# Tuning a minibinder against a PilZ domain-containing protein

The target is a PilZ domain-containing protein from Corallococcus.

Target sequence: MHLPRAVPRFEHRLAVRLRGMLPLYTRDVSASGFCAEMLQPMKAGDLVEGALLLGDEEVPFQARVMWSRRSAGERTRGRCGVRFVTIGEDFQRRLEAFRRLQGRRLIRWFT

Starting binder: MSEEEVEALWDAFIDFQLKMNLILSLLRQRIEAKPGGSEEAIAERMERIDRLSERAFRITRRTERLLRELAAQ

Structure prediction before any mutation:
């Protein structure tokens, strides 16, 4: 699993749907899991079901919380990292395709 | 907009979602802990919160799309 960059740009964040919540936003995503910010981190070991949003497409998943960290100050956000137990078929291919589309848009808009 | 302004808007947007999610969590805890409620009344309140959460999710996604458009300018 590749470690994420320290502060990913806004356009690289994906929304995460969890039941009964407003969207969470990832800091990093890979084929094996994601890390997201939250004020009330989930407990390590918990199972969570939801969907990753690739644009308007939802990719359902079930994941296990591998770690969580509470905020270290008033302005520092808490975080949780999860590993997929199940995720929709072709997720890796879909993620890679979505990332390529994002990259093309950024290049065009910045020139 | 400058990159600094876009990042500040994005940070404010994320902070708002985090606080709203905390509020929703606290509301659910309060409903579950309320003494004397019937199972039917508790279920009705939870469904109302679920419905509001779904609406808020959709509004948030619309706001997110606007932020991405501003960042792309």
């Amino acid at each position: 699993m590749h470690l994420p960059r320290a502060v990913p740009r806004f356009e690289h964040r994906l929304a995460v749907r969890l039941r009964g919540m407003l969207p969470l936003y990832t800091r990093d995503v890979s084929a094996s899991g994601f890390c997201a910010e939250m004020l009330q981190p989930m407990k390590a070991g918990d199972l969570v079901e939801g969907a990753l949003l690739l644009g308007d497409e939802e990719v359902p998943f079930q994941a296990r919380v591998m770690w969580s960290r509470r905020s270290a100050g008033e302005r520092t956000r808490g975080r949780c990292g999860v590993r997929f137990v199940t995720i929709g078929e072709d997720f890796q291919r879909r993620l890679e395709a979505f990332r390529r589309l994002q990259g093309r848009r950024l290049i065009r808009w910045f020139t | 907009m400058s990159e600094e302004e876009v990042e500040a808007l994005w940070d404010a947007f994320i902070d708002f979602q985090l606080k709203m999610n905390l509020i929703l969590s606290l509301l659910r805890q309060r409903i579950e802990a309320k003494p004397g409620g019937s199972e039917e009344a508790i279920a009705e309140r939870m469904e109302r919160i679920d419905r509001l959460s779904e609406r808020a999710f959709r509004i948030t996604r619309r706001t997110e799309r606007l932020l991405r458009e501003l960042a792309a300018q």

Every structure and effect described here comes from a computational prediction, not an experiment.

## Around the target's G20–Y25 loop

The first mutant combines R28E, in the binder's first helix, with R61A, in its second. It is predicted to bind much more weakly than its parent, the starting design. R28 donates a hydrogen bond to the backbone of target G20, which a glutamate cannot do in the same way. R61 lies against target A15, P23 and L53 and hydrogen-bonds to the backbone of target G55, and alanine keeps none of this. Either loss could be responsible, and the parent is retained.

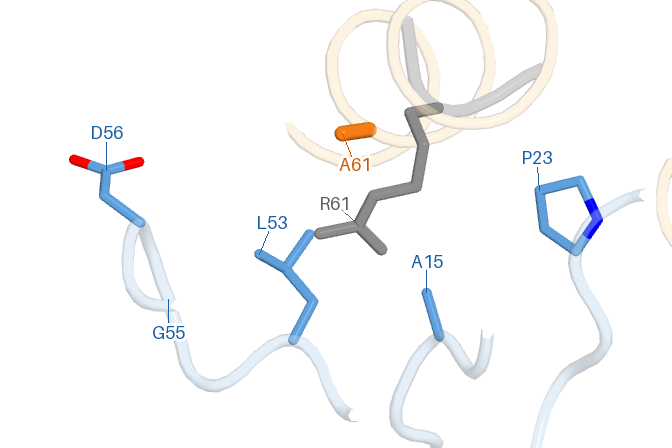
R61A with target A15, P23, L53, G55 and D56; in the close-ups the old side chain is gray, the new one orange and the target's residues blue. Dashes in these pictures mark polar contacts in a single prediction; some don't hold up in repeat predictions, and the text doesn't count them.

A56R with R61I, both in the second helix, brings a large predicted loss. The small A56 fits against target L22, whereas arginine only grazes that loop. I61 still reaches target L53 but has no polar tip for the G55 backbone. The binder also shifts, and its D11 lets go of target R77, so the effects extend well beyond the mutated sites.

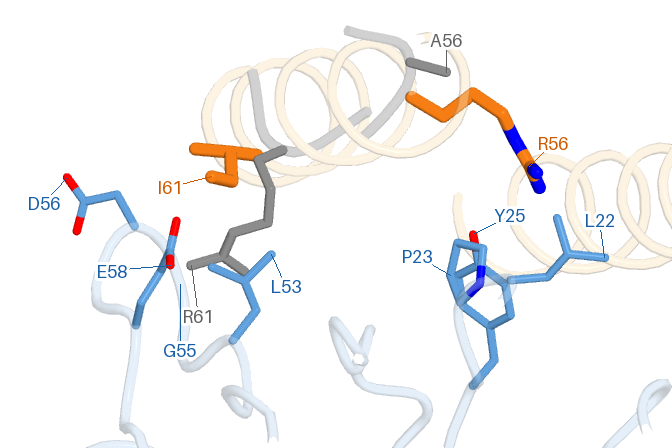
R61I and A56R near target L22, P23, Y25, L53 and G55, with the old binder laid onto the new pose.

Pairing N21E with R68V is predicted to destabilize the complex greatly. N21, in the first helix, touches target M21 and L22 and hydrogen-bonds to the L22 backbone, while glutamate keeps only the M21 contact. R68, late in the second helix, bonds to the backbone of target F10 and R13, which valine cannot do. Both mutations remove hydrogen bonds to the target's main chain, a plausible source of the loss.

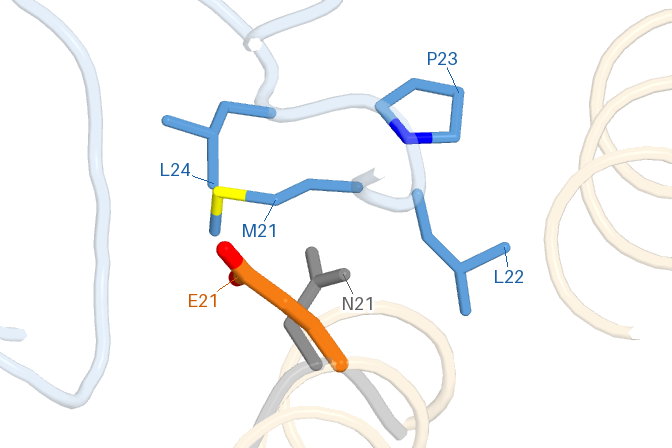
N21E beside target M21, L22, P23 and L24.

The mutant carrying Q17N, N21L, F57L and R65K is far less likely to bind, by the model. It adopts a different pose, in which N17 hydrogen-bonds to target Y25 and L21 meets target P23, Y25 and L39. However, the backbone bond made by N21 is gone. F57 spans target R17, L22, P23 and L53, and the smaller leucine reaches only R17 and P23. K65, although still positive, does not keep the salt bridge from R65 to target D56.

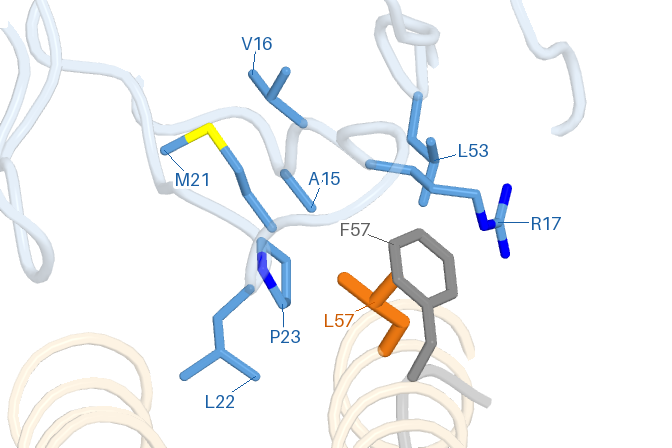
F57L among target A15, R17, L22, P23 and L53.

Together, W10L, Q17M, S53H and R61L are predicted to impair binding severely. M17 gains a contact with target L22, and H53 preserves the serine's bond to the target G20 backbone. But L10 gives up the tryptophan's aromatic contact with target F10. L61 still touches target P23 and L53 while losing A15 and the bond to G55, which suggests that a hydrophobic side chain does only part of the arginine's job. The starting design remains the parent.

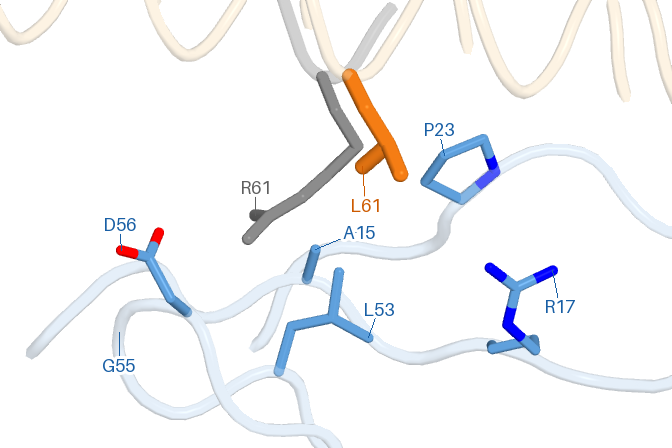
R61L with target A15, P23, L53, G55 and D56.

## From the target's F10 to L39 and R77

V6I with K19E, both in the first helix, gives a predicted gain. V6 has no consistent contact, while isoleucine, one carbon larger, reaches the ring of target F10. E19 settles against target L39, which the lysine hardly reaches, and binder I14 picks up target Y25. The added contacts may explain the gain, though neither mutation can be credited alone. Both are carried forward in the new parent.

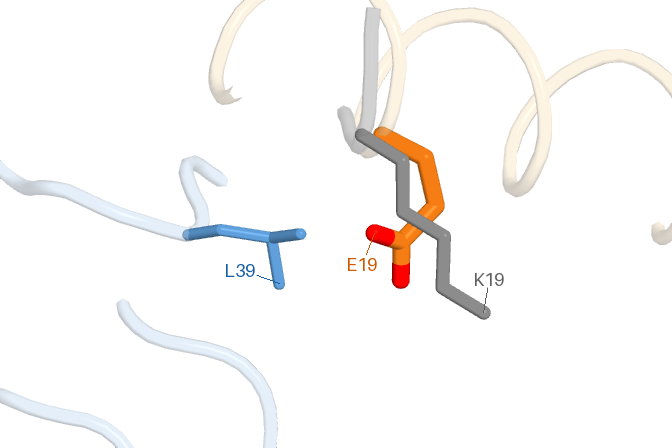
K19E next to target L39.

The model predicts much weaker binding when E7K, L18W, S25E and T60I are added. W18 touches the same target residues as the leucine (E37, M38, L39 and R77), so its bulk adds no new partner. E25 loses the serine's hydrogen bond to target Q40, I60 trades target P23 for Y25, and K7 has no lasting contact. The pose shifts, perhaps to accommodate the tryptophan, and binder M20 and N21 lose their contacts with target L22 and M21, respectively.

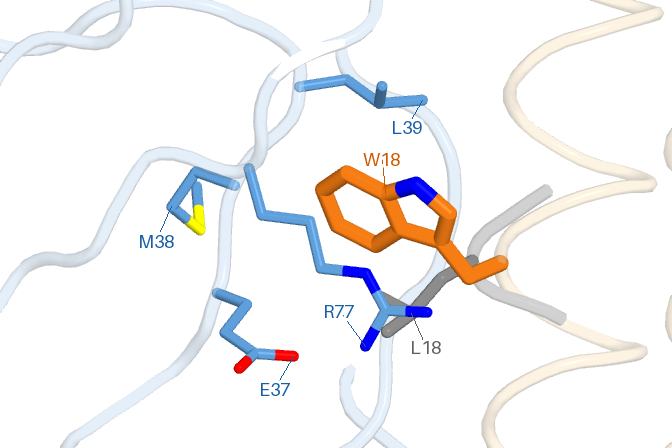
L18W against target E37, M38, L39 and R77, with the old binder laid onto the new pose.

A large predicted loss follows from F13L and A71L. F13, in the first helix, rests against the ring of target Y25, and leucine fails to hold that contact. L71, near the binder's C-terminus, touches target F10 just as alanine does. Again the binder moves, and its M20 and N21 lose the same loop contacts. The missing aromatic ring or the extra bulk at position 71 could each be behind the movement.

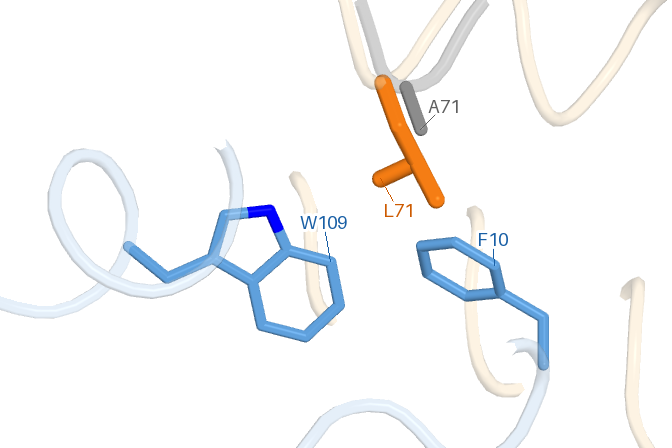
A71L near target F10 and W109, with the old binder laid onto the new pose.

With E7Y and A56I, the complex is predicted to be much less stable. Y7 gains contacts with target R9 and F10, but I56 loses the alanine's contact with target L22. Nearby, binder S53 and R61 no longer rest against target G20 and P23. Since arginine also loses the close fit at position 56, this site may have room only for a small residue.

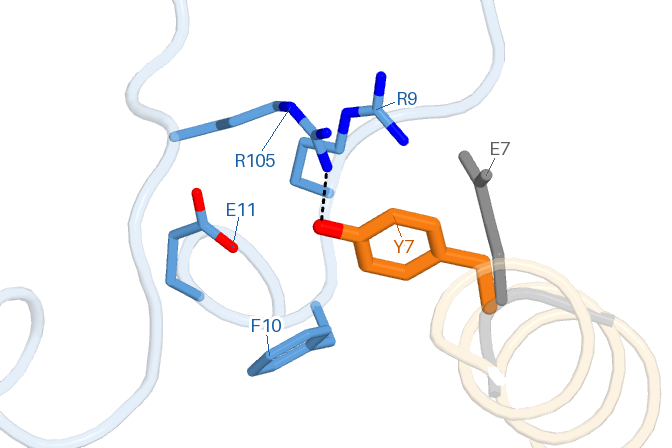
E7Y near target R9, F10, E11 and R105, with the old binder laid onto the new pose.

The combination of E3L, D11E, E19S and L22V, all in the first helix, is predicted to improve binding. E3 has no regular partner, whereas leucine lies against target P8 and F10, extending the hydrophobic contact there. In this parent D11 only skims target R77. The longer glutamate forms salt bridges with target R13 and R77, along with a backbone hydrogen bond to R77. Binder E7 also gains a bond to the target R9 backbone.

V22 keeps target L39 and adds Q40. S19 largely gives up L39, so that contact appears dispensable here. Leucine 3 and glutamate 11 offer the clearest explanations, but the four mutations are not separated, and all pass into the new parent.

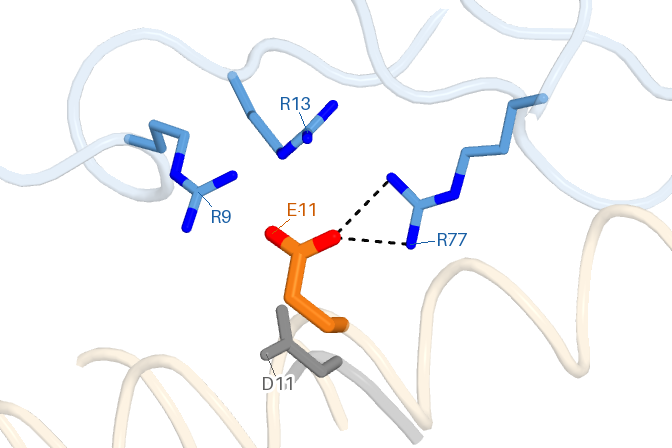
D11E with target R9, R13 and R77.

## Both helices and the target's R17, P23 and L53

Introducing L3K, D15G, S25Y and R61E is predicted to impair binding heavily. K3 replaces a hydrophobic contact with a positive charge close to target R9. G15 loses the aspartate's salt bridge to target R77, and glycine also tends to weaken helices. E61 holds none of the arginine's contacts and brings a negative charge to the region of target D56. Y25 of the binder does meet target Q40 and P41, evidently without compensating.

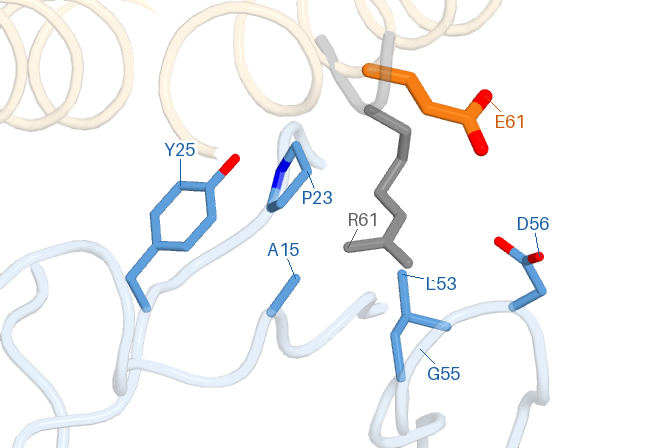
R61E near target A15, P23, L53, G55 and D56.

By the model, the mutant with F13W, N21F, V22Y and F57Q is far less likely to bind. It cannot be placed reliably on the target, so only the parent's contacts offer clues. Three mutations enlarge side chains that already touch the target, and N21F also removes the amide suited to bonding with the target L22 backbone. F57Q puts a polar group among target L22, P23 and L53. Crowding and lost hydrophobic contact are both plausible.

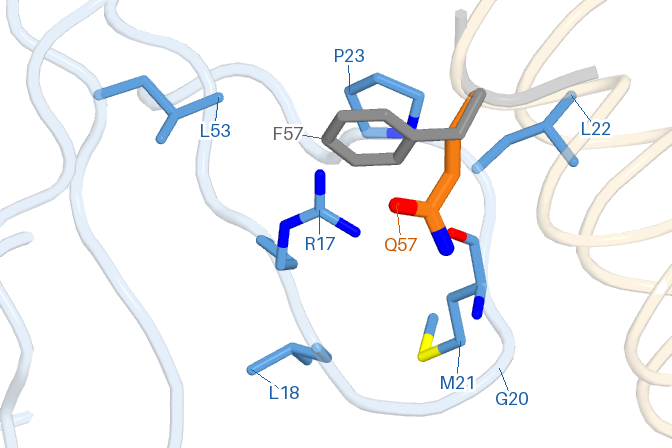
F57Q near target R17, L22, P23 and L53, with the mutant laid onto the earlier design's pose.

F13Y, R28W, S53M and R65Q together produce a large predicted loss. Y13 adds a hydrogen bond to target Y25, W28 keeps the bond to the target G20 backbone, and M53 gains target M21 and L22. Against this, Q65 loses the salt bridge to target D56, binder A56 parts from target L22, and binder E7 from target P8. The contacts do not clearly explain so large a drop.

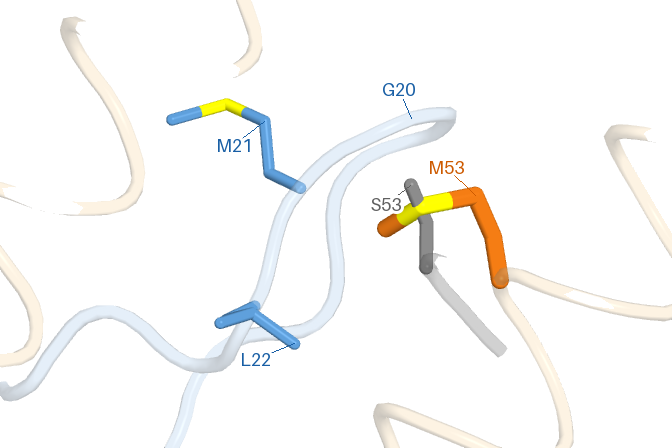
S53M beside target G20, M21 and L22.

Much weaker binding is predicted for I14S, L18H, S19I and R61Y, and the model finds no trustworthy arrangement for the complex. In the parent, I14 lies against target R13, Y25 and R77, and L18 against target L39 and R77. Polar replacements probably suit the rings and carbon chains of those residues poorly. Tyrosine at 61 lacks the arginine's charge and flexibility, while position 19 has little contact to lose.

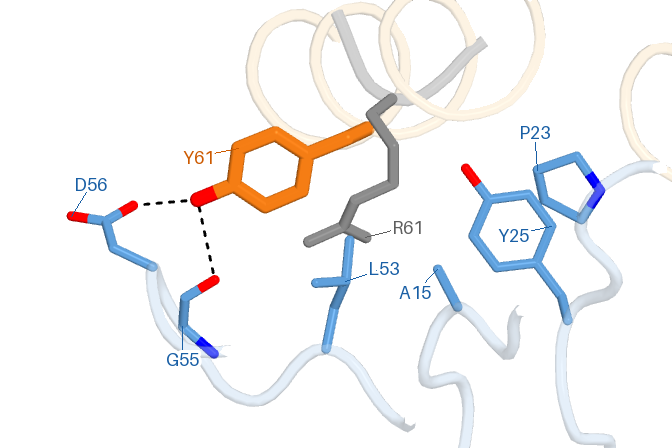
R61Y with target A15, P23, Y25, L53, G55 and D56.

The set D15N, F57Y, R65M and R68A is predicted to destabilize the complex severely, leaving the binder's position uncertain. It removes the charges that pair with target R77 and D56, as well as the side chain that bonds to the backbone of target F10 and R13. It also adds a hydroxyl to the ring at position 57, in largely hydrophobic surroundings. Losing several polar anchors at once is a likely explanation.

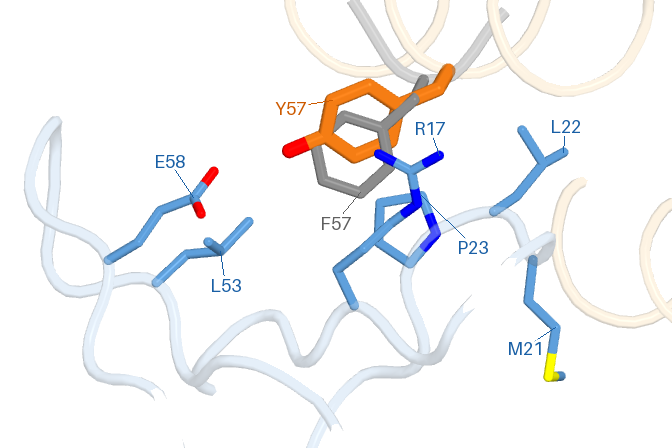
F57Y near target R17, L22, P23 and L53.

For L3F, Q17E, T60N and E64A, the predicted loss is large, and no dependable complex emerges. In the parent, T60 rests on target P23, and E64 both touches and hydrogen-bonds to target Y25. Alanine cannot make that bond, and E17 adds a charge beside the same loop. Phenylalanine may also fit target P8 and F10 less well than leucine does. The parent is kept.

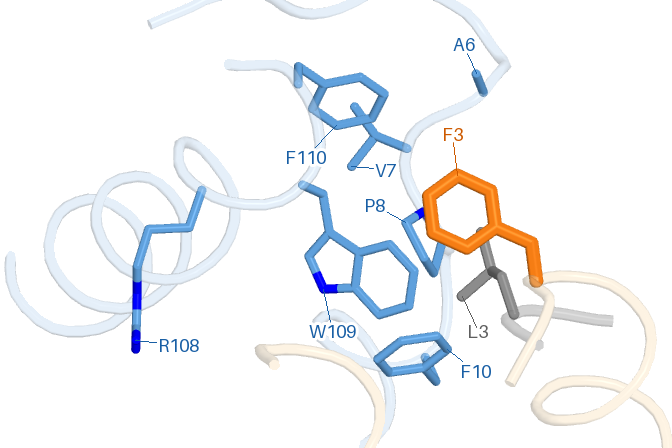
L3F near target P8, F10, R108 and W109.

## The interface as a whole

The best design is the mutant that adds E3L, D11E, E19S and L22V to the V6I, K19E parent. Its net mutations from the start are E3L, V6I, D11E, K19S and L22V. It is predicted to bind more tightly than the starting design, and the model is confident in its interface.

Final sequence: MSLEEIEALWEAFIDFQLSMNVILSLLRQRIEAKPGGSEEAIAERMERIDRLSERAFRITRRTERLLRELAAQ

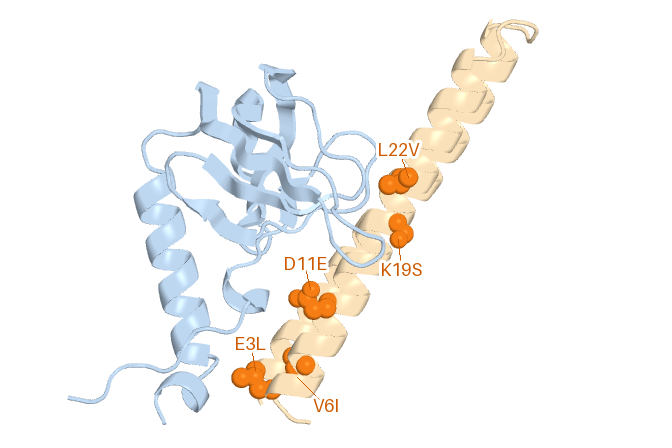
The whole final complex, with the target pale blue, the binder pale orange and the side chains that differ from the start as orange spheres.

Because every mutant changes several residues, the preferences of single positions are inferences. Along the first helix, the predictions favor hydrophobic cover for target P8 and F10, supplied by binder L3, I6 and W10. They favor acidic residues at binder positions 11 and 15, facing target R13 and R77. Binder F13 and I14 cover target Y25, while binder L18 and V22 meet target L39.

Around the target's G20–Y25 loop, the favored binder has hydrogen-bond donors for the backbone (N21 and R28), a small A56 against target L22, and T60 and E64 against target P23 and Y25. Binder F57 spans the patch formed by target R17, L22, P23 and L53, and binder E54 pairs with R17. Arginines at binder positions 61, 65 and 68 engage the target's G55 backbone, D56 side chain and F10 and R13 backbone, respectively. Every mutant that replaces one of them is predicted to bind much more weakly.

The predictions argue against removing those arginines, enlarging position 56, replacing F57, making positions 14 and 18 polar, or placing a positive charge near target R9. They favor modest extensions along the first helix that leave the existing contacts with the target largely in place.